# Antibody design against the CD3324 family protein of Terrisporobacter glycolicus

The target is a CD3324 family protein from Terrisporobacter glycolicus; the sequence used may be a single domain of it. Every structure and binding effect on this page is a computed prediction, and nothing here has been measured.

Target: MEGGYIYIPKKNKKSWGENTNTKNELKKRNEEILIKYSGGISVKDLANEYYLTQSSIRRIIRSLKK

The binder is an antibody Fv, a heavy-chain variable domain (HC) paired with a light-chain one (LC). Residues are numbered sequentially along each chain as shown, not by an antibody numbering scheme.

Starting design: VH: QVQLQESGPGLVKPSETLSLTCTVSGGSGIISKSIWGWIRQPPGKGLEWIGSIYFRRITVYNPSLKSRVTISVDTSKNQFSLKMNSMTAADTAVYYCARLSGIDDDDDFLPEFENFNYWGQGTLVTVSS VL: QSALTQPPSVSGAPGQRVAISCTGSSANSRGTASVHWYQQLPRTAPKLLIYGNSNRASGVPDRFSGSQSGTSASLVITGLQPEDEADYFCQSFDSSSPREVFGTGTKVTVL

The two are predicted to dock like this:
């Protein structure tokens, strides 16, 4: 499949479901982050746990509160 | 300050659904900007957290109750509600609604502590034929 | 995991000091969440007493104090008064579940 050329047809059937699943996975992750932060887990520890920057953690929390 | 009041039936038949409502008033009691919880206490026993709802939309439930509990919000009435299916005698308890600390009244950021800083007075729910 | 452990009861004469322990399951690997304490007078709702291990809620006398060491927290009442006779519960958040967890409760009796 990846033997030296770009193969596009794999994306034609699954892109709808893949986008939906990724969006749902990110939503669930962000909700977990908010709940843990609200429970007292630091931004630093959340950044380490989720492999995100502290700035990203703060942005996620702020976005979900609004 | 924030005031919470539970309302609903005091008697529920076995296998039926409990439906309770908490009306929030006073202070900064805007439902959509806070974290709200339901806790119960069987007579003479300890406190058991049932679940919480964050900012009108994100729910977290006690794993032992999750399959039969739903918490929801009616922002137009400044109320949040508890539904618990398949009630049994073991569910007889005083049911409390409460506000969790997680937002300063003047701040967009959560404090780092989740504590139940305001409680309703509680309502006894008896499950009996 | 389902409850924090507290002694079932403690007692003291007026003016004495009592301490109530609260020990967590220590099930998660991140150490200890903050511990909060509630006073429940007979036939009333619980009232927040101490939050964030050691901060007194508004209107709480300074004879109530809290602390945490490791997975153990303590509520101390000095100068015990008859009106302190109540049930006391600790509570913390368990991030691994996630869930709110209450202690088993301690009845304080004033002799």

The starting design has a long, acidic HC CDR3, with a run of aspartates from D104 to D108 followed by F109, L110 and P111. How it sits on the target is unclear: the model gives no placement reliable enough to read contacts from. It serves as the first reference. Each variant below is built on the reference of the moment and compared with it.

## 1. HC: F to W at position 113

Basically, F to W at position 113 of HC CDR3 pushes predicted binding upward. The old contacts of F113 can't be read, because the starting pose is unreliable. In the variant, the W113 side chain hydrogen-bonds to the backbone of target Y37 and lies against Y37, S38, G39 and G40. Tryptophan keeps the aromatic character of phenylalanine and adds a ring nitrogen that can hydrogen-bond, which probably helps here. The variant becomes the reference.

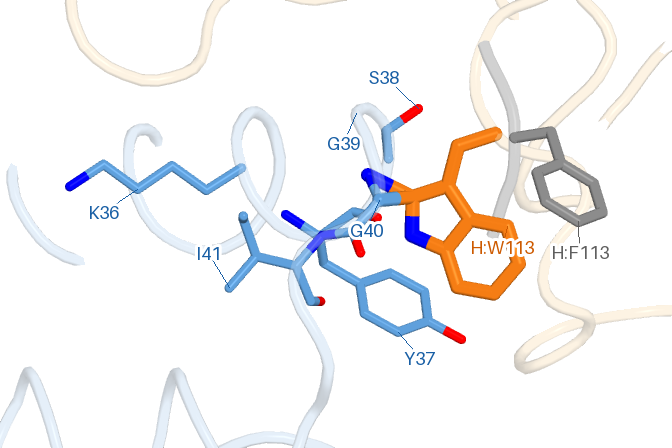
HC F113W near target residues Y37, S38, G39 and G40, with the old side chain in gray, the new one in orange and the target in blue. Throughout, dashed lines are the polar contacts of just the one model drawn; only those that persist from model to model count as bonds in the text.

## 2. HC: F to M at position 109; LC: R to V at position 30 and F to W at position 93

After these three changes, the binder is predicted to hold on to the target far more loosely than the reference does. In the reference, HC F109 makes a backbone hydrogen bond to Y37 and its side chain rests on Y37, R58 and R62. LC R30, in CDR1, sits against I41 and D45 and forms a salt bridge with E49. LC F93, in CDR3, covers I35 and G39. The variant has no trustworthy pose, so the new contacts are unknown. Valine carries no charge and can't keep the salt bridge to E49, which is one likely cost, but the three changes can't be told apart. The reference stays.

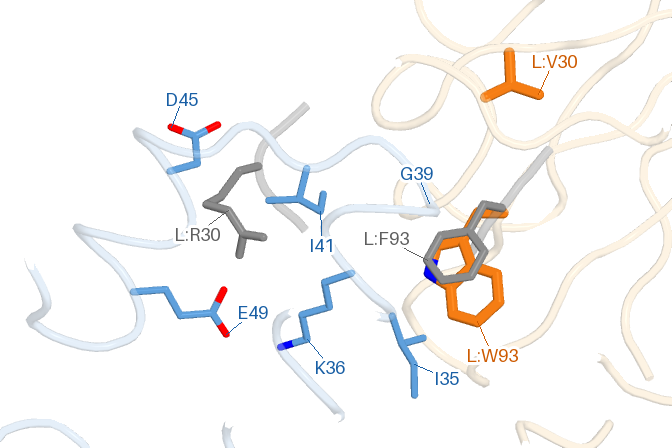
LC F93W and R30V, with the variant laid onto the earlier design's pose, near target residues I35, G39, D45 and E49.

## 3. HC: I to L at position 103; LC: P to L at position 98

Introduced into the reference, I to L at HC position 103 and P to L at LC position 98 together produce a predicted gain in binding to the target. HC I103, in CDR3, touches Y37 and K65; L103 keeps both and adds L34 and S38. LC P98, in CDR3, touches only I35, while L98 also reaches E32 and K36. HC W113 loses its contact with S38 along the way. Leucine's flexible, greasy side chain plausibly covers more of this helix surface, though the gain belongs to the pair and not to either change alone. Both are carried forward.

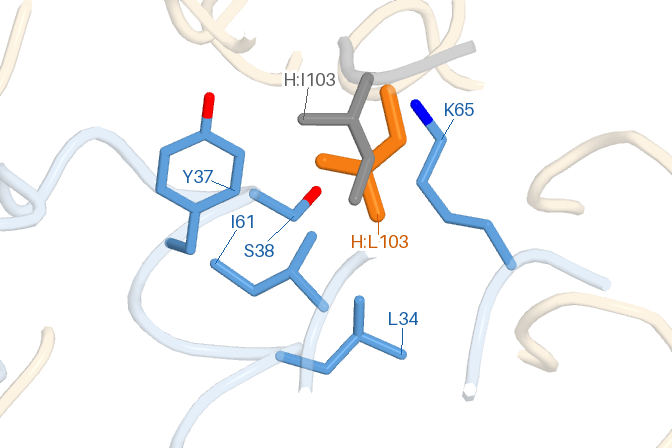
HC I103L near target residues L34, Y37, S38 and K65.

## 4. HC: F to Y at position 109

Bottom line on F to Y at position 109 of HC: predicted binding is essentially unaffected. F109 starts with a backbone hydrogen bond to Y37 and a side-chain contact with R62. Y109 keeps no lasting contact with the target, but its neighbor D108 now forms a salt bridge with R62. The new charge pairing may make up for what position 109 gives away. The reference stays as it is, with F109.

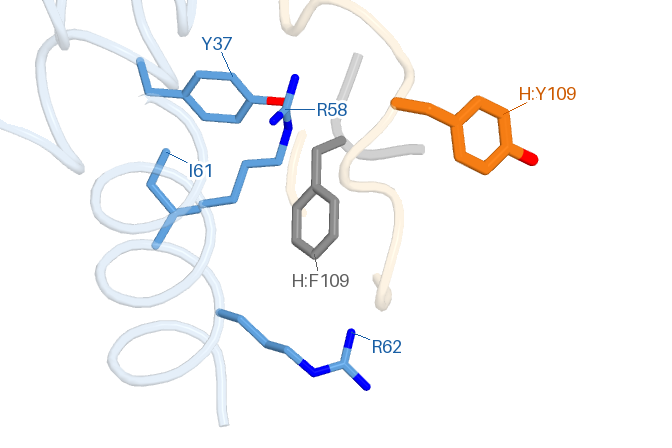
HC F109Y near target residues Y37, R58, I61 and R62.

## 5. LC: F to S at position 93

Basically, F to S at position 93 of LC pushes predicted binding sharply downward. F93 lies over I35, K36 and G39 in the reference, and the variant's pose is too uncertain to show what S93 does. Serine is small and polar, so it probably can't replace the greasy cover that phenylalanine gives I35. This is the only change in the variant, so the predicted loss can be assigned to it. F93 stays.

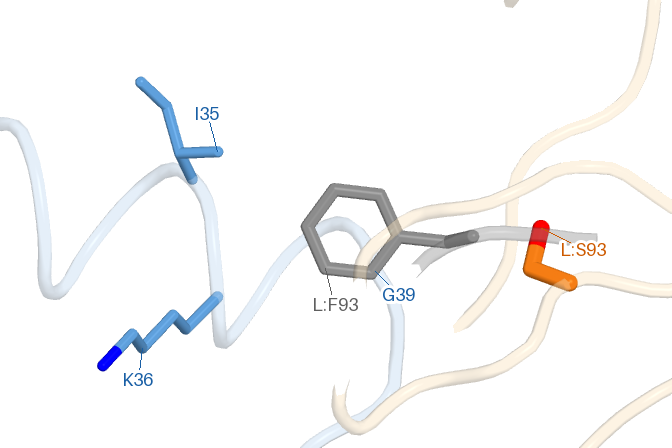
LC F93S near target residues I35, K36 and G39.

## 6. LC: F to L at position 93

After F to L at position 93, the binder is predicted to hold on to the target more tightly than the reference does. L93 still covers I35 and G39 but gives up K36. Nearby, LC S34 gains a backbone-to-backbone hydrogen bond with G39, while HC E114 loses its hydrogen bond to S38 and its contact with G39. Leucine is greasy like phenylalanine but smaller, which may let the light chain settle better beside G39. L93 enters the reference.

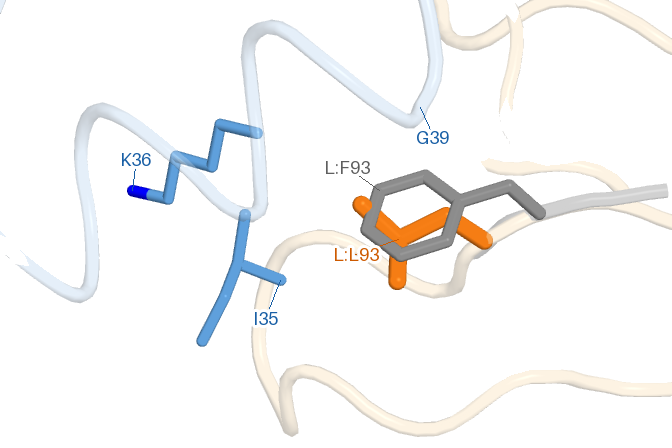
LC F93L near target residues I35, K36 and G39.

## 7. HC: D to E at position 105

Introduced into the reference, D to E at position 105 of HC CDR3 produces no real net change in predicted binding to the target. Neither D105 nor E105 keeps a lasting contact with the target. The two side chains carry the same negative charge and differ only in length, which fits the flat result. D105 remains in the reference.

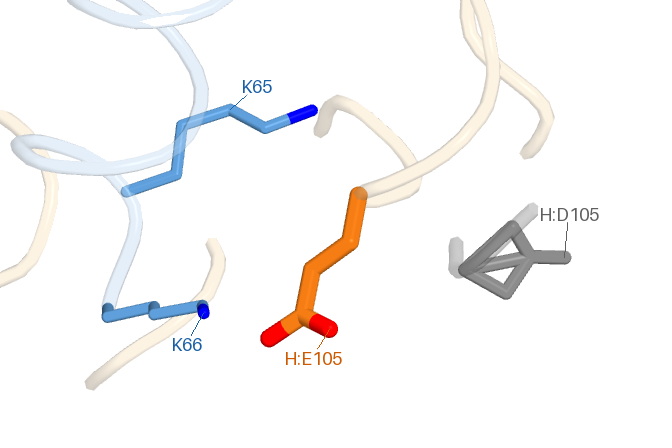
HC D105E, with the old binder laid onto the new pose, near target residues K65 and K66.

## 8. HC: D to E at position 105 and P to D at position 111; LC: E to D at position 100

Bottom line on this trio: much poorer predicted binding. None of the three residues has a lasting target contact in the reference. In the variant E105 only grazes K65, D111 and LC D100 still touch nothing steadily, and HC F109 picks up contacts with Y37 and I61. The contacts don't explain the loss. D to E at position 105 is neutral alone, so suspicion falls on the other two changes, alone or in combination. The reference stays.

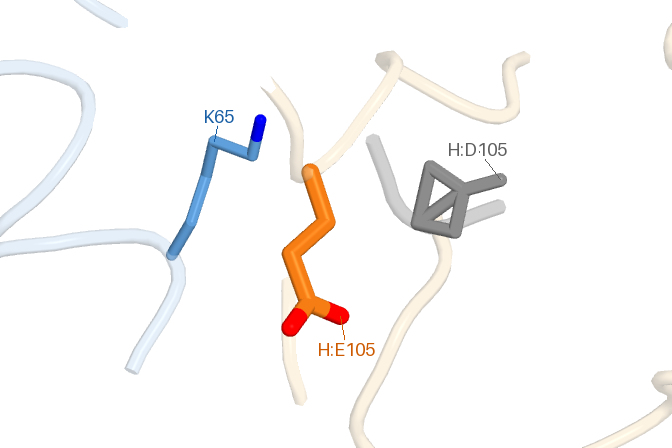
HC D105E near target residue K65.

## 9. HC: D to E at position 105 and P to D at position 111

Basically, D to E at position 105 combined with P to D at position 111 pushes predicted binding far downward. Neither position has a steady contact in the reference, and the variant's pose is too unreliable to read. LC E100 is untouched here, so a change there isn't needed for a large predicted loss. Proline is unusually rigid, and losing it may disturb the shape of the HC CDR3 loop. The reference stays.

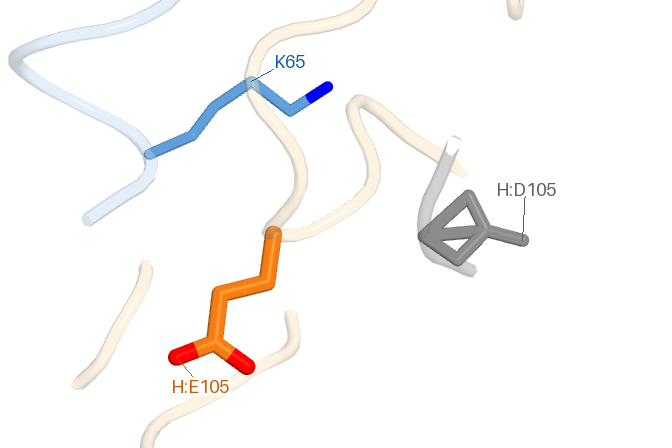
HC D105E, with the variant laid onto the earlier design's pose, near target residue K65.

## 10. LC: R to Y at position 30 and L to I at position 93

After R to Y at position 30 and L to I at position 93, the binder is predicted to hold on to the target far more loosely than the reference does. R30 has only a light touch on D45, and L93 covers I35 and G39. The variant gives no dependable pose for either replacement. Isoleucine is as greasy as leucine but branches closer to the backbone, so it may fit less well; tyrosine also lacks arginine's positive charge near D45. Which change does the damage stays open, and neither is kept.

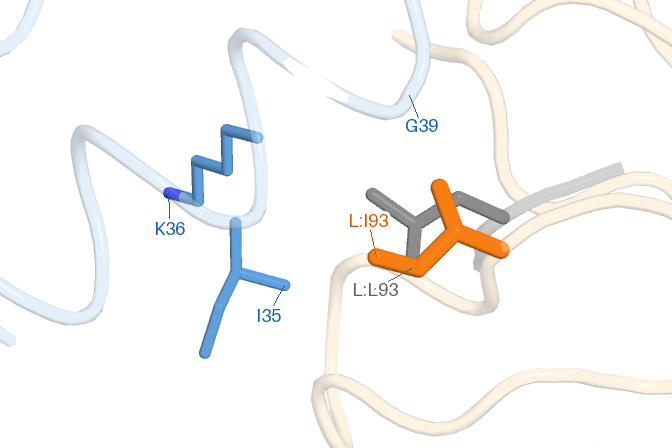
LC L93I near target residues I35, K36 and G39.

## 11. HC: P to D at position 111

Introduced into the reference, P to D at position 111 of HC produces a large predicted loss in binding to the target. P111 has no lasting target contact, and the variant's pose can't be trusted. This change is now alone, so it is enough by itself to cause the drop. An indirect effect seems likely, with the loop losing proline's stiffness. P111 stays.

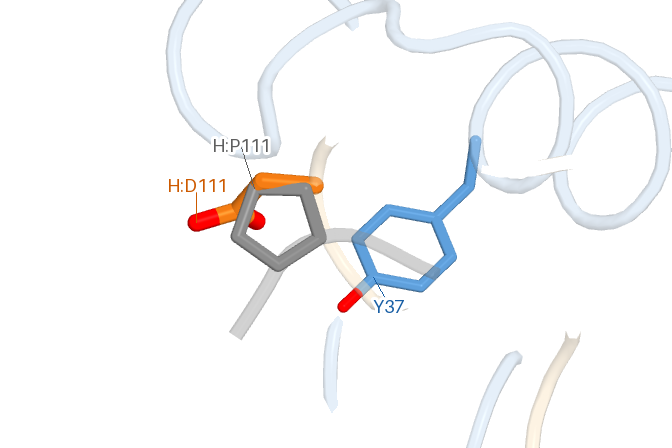
HC P111D, with the variant laid onto the earlier design's pose, near target residue Y37.

## 12. HC: P to T at position 111

Bottom line on P to T at position 111 of HC: much poorer predicted binding. Again the old residue has no steady contact and the new pose is unreliable. Threonine is uncharged, so an added negative charge isn't required for the loss. What aspartate and threonine share is the absence of proline's rigid ring, which again points to loop shape. The reference keeps P111.

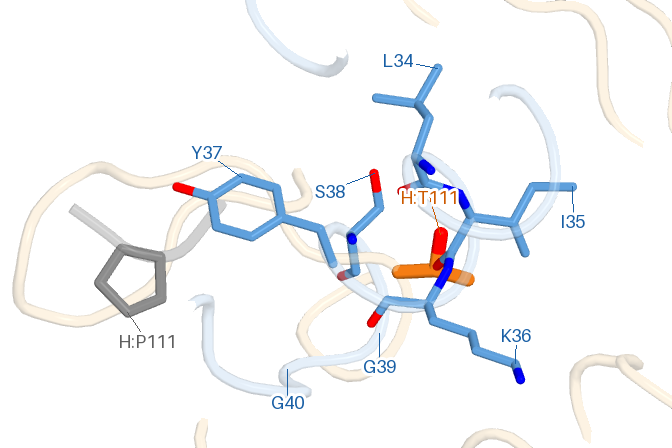
HC P111T, with the variant laid onto the earlier design's pose, near target residues I35, Y37, S38 and G39.

## 13. HC: D to E at position 108

Basically, D to E at position 108 of HC pushes predicted binding nowhere in particular. D108 makes only a faint contact with Y37, and E108 makes none that lasts. The charge is unchanged and little contact is at stake, so a flat result is unsurprising. D108 stays in the reference.

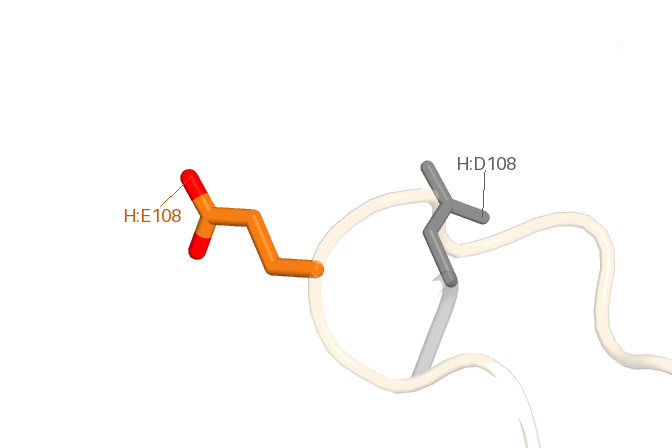
HC D108E, with the old binder laid onto the new pose and no target residue close enough to be drawn.

## 14. LC: S to F at position 34

After S to F at position 34 of LC CDR1, the binder is predicted to hold on to the target far more loosely than the reference does. S34 makes a backbone-to-backbone hydrogen bond with G39. The variant has no reliable pose, so whether that bond survives is unknown. Phenylalanine replaces a small polar side chain with a large one that can't hydrogen-bond, and this may suit the spot poorly. S34 stays.

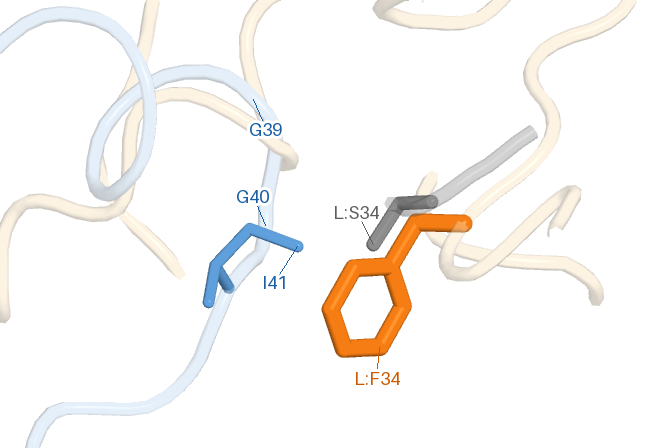
LC S34F, with the variant laid onto the earlier design's pose, near target residues G39, G40 and I41.

## 15. HC: V to N at position 60 and D to E at position 105; LC: S to Y at position 34

Introduced into the reference, these three changes together produce a predicted gain in binding to the target. LC Y34 keeps the backbone hydrogen bond with G39 and adds side-chain contact with G39 and G40. HC N60, in CDR2, still touches I35 as V60 does, and E105 just brushes K65. Tyrosine is about as large as phenylalanine but has a polar hydroxyl, which may be why it is tolerated at position 34. D to E at position 105 is neutral alone, but the shares of the other two changes can't be separated. All three enter the reference.

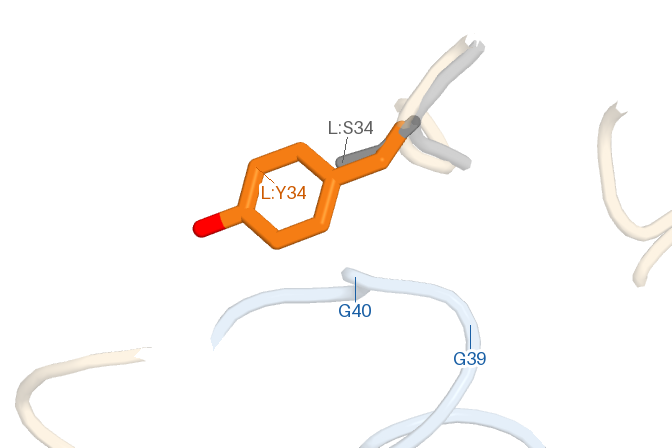
LC S34Y near target residues G39 and G40.

## 16. HC: S to R at position 32; LC: A to R at position 33

Bottom line on S to R at HC position 32 with A to R at LC position 33: poorer predicted binding. HC position 32, in CDR1, has no steady contact before or after. LC A33 lightly touches G39, G40 and I41, and R33 keeps none of this. Next to it, Y34 loses its backbone hydrogen bond with G39, and both L93 and S95 lose contact with K36. A bulky arginine beside Y34 may push the light chain out of place, though the two changes are not separated. Neither is kept.

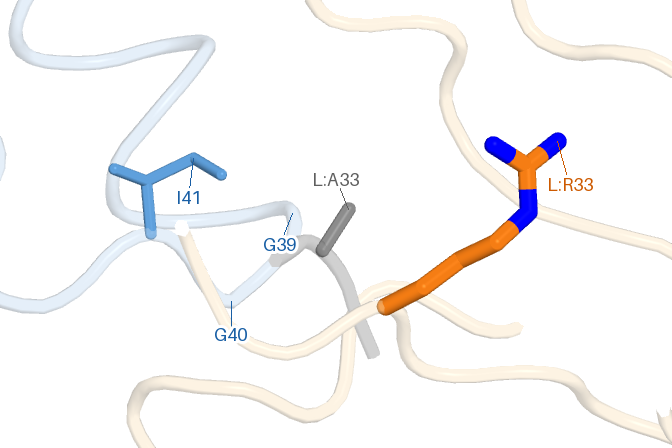
LC A33R near target residues G39, G40 and I41.

## The final design

The best design overall is the variant from section 15. It carries V60N, I103L, D105E and F113W in HC, and S34Y, F93L and P98L in LC. It is predicted to bind far better than the starting design, and its modelled interface is held with moderate confidence.

Final design: VH: QVQLQESGPGLVKPSETLSLTCTVSGGSGIISKSIWGWIRQPPGKGLEWIGSIYFRRITNYNPSLKSRVTISVDTSKNQFSLKMNSMTAADTAVYYCARLSGLDEDDDFLPEWENFNYWGQGTLVTVSS VL: QSALTQPPSVSGAPGQRVAISCTGSSANSRGTAYVHWYQQLPRTAPKLLIYGNSNRASGVPDRFSGSQSGTSASLVITGLQPEDEADYFCQSLDSSSLREVFGTGTKVTVL

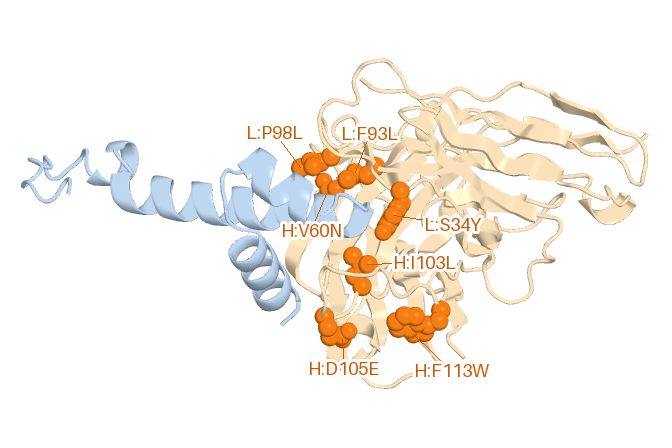
The whole final complex, with the target in pale blue, the binder in pale orange and the side chains that differ from the start as orange spheres.

## What this target wants from a binder

The predictions favor a binder that covers the greasy helix face around L34, I35 and Y37 and follows the chain into the glycines at G39 and G40. In the final model, HC CDR2 does much of this: Y54 and F55 lie over L34, I58 meets L64, and the R56 side chain hydrogen-bonds to the backbone of K66. Of these CDR2 contact positions, only 60 is varied, where asparagine keeps the contact with I35.

LC position 93 wants a mid-sized greasy side chain. Leucine is predicted to beat phenylalanine, and serine fails badly. Tryptophan and isoleucine appear only in losing combinations, so the case against them is weaker. Leucine is also favored at HC 103 and LC 98, as a pair.

Beside G39, LC position 34 appears to accept tyrosine but not phenylalanine, which suggests that a large side chain there needs some polarity. Tyrosine is tested only alongside other changes. At HC 113, tryptophan is favored over phenylalanine, although its early contacts are not among the main ones in the final model.

HC P111 is best left alone: both replacements tested singly are predicted to cost a great deal, although the proline itself has no steady target contact. Swapping aspartate for glutamate at HC 105 or 108 changes little. Arginines at HC 32 and LC 33 are best avoided as a pair.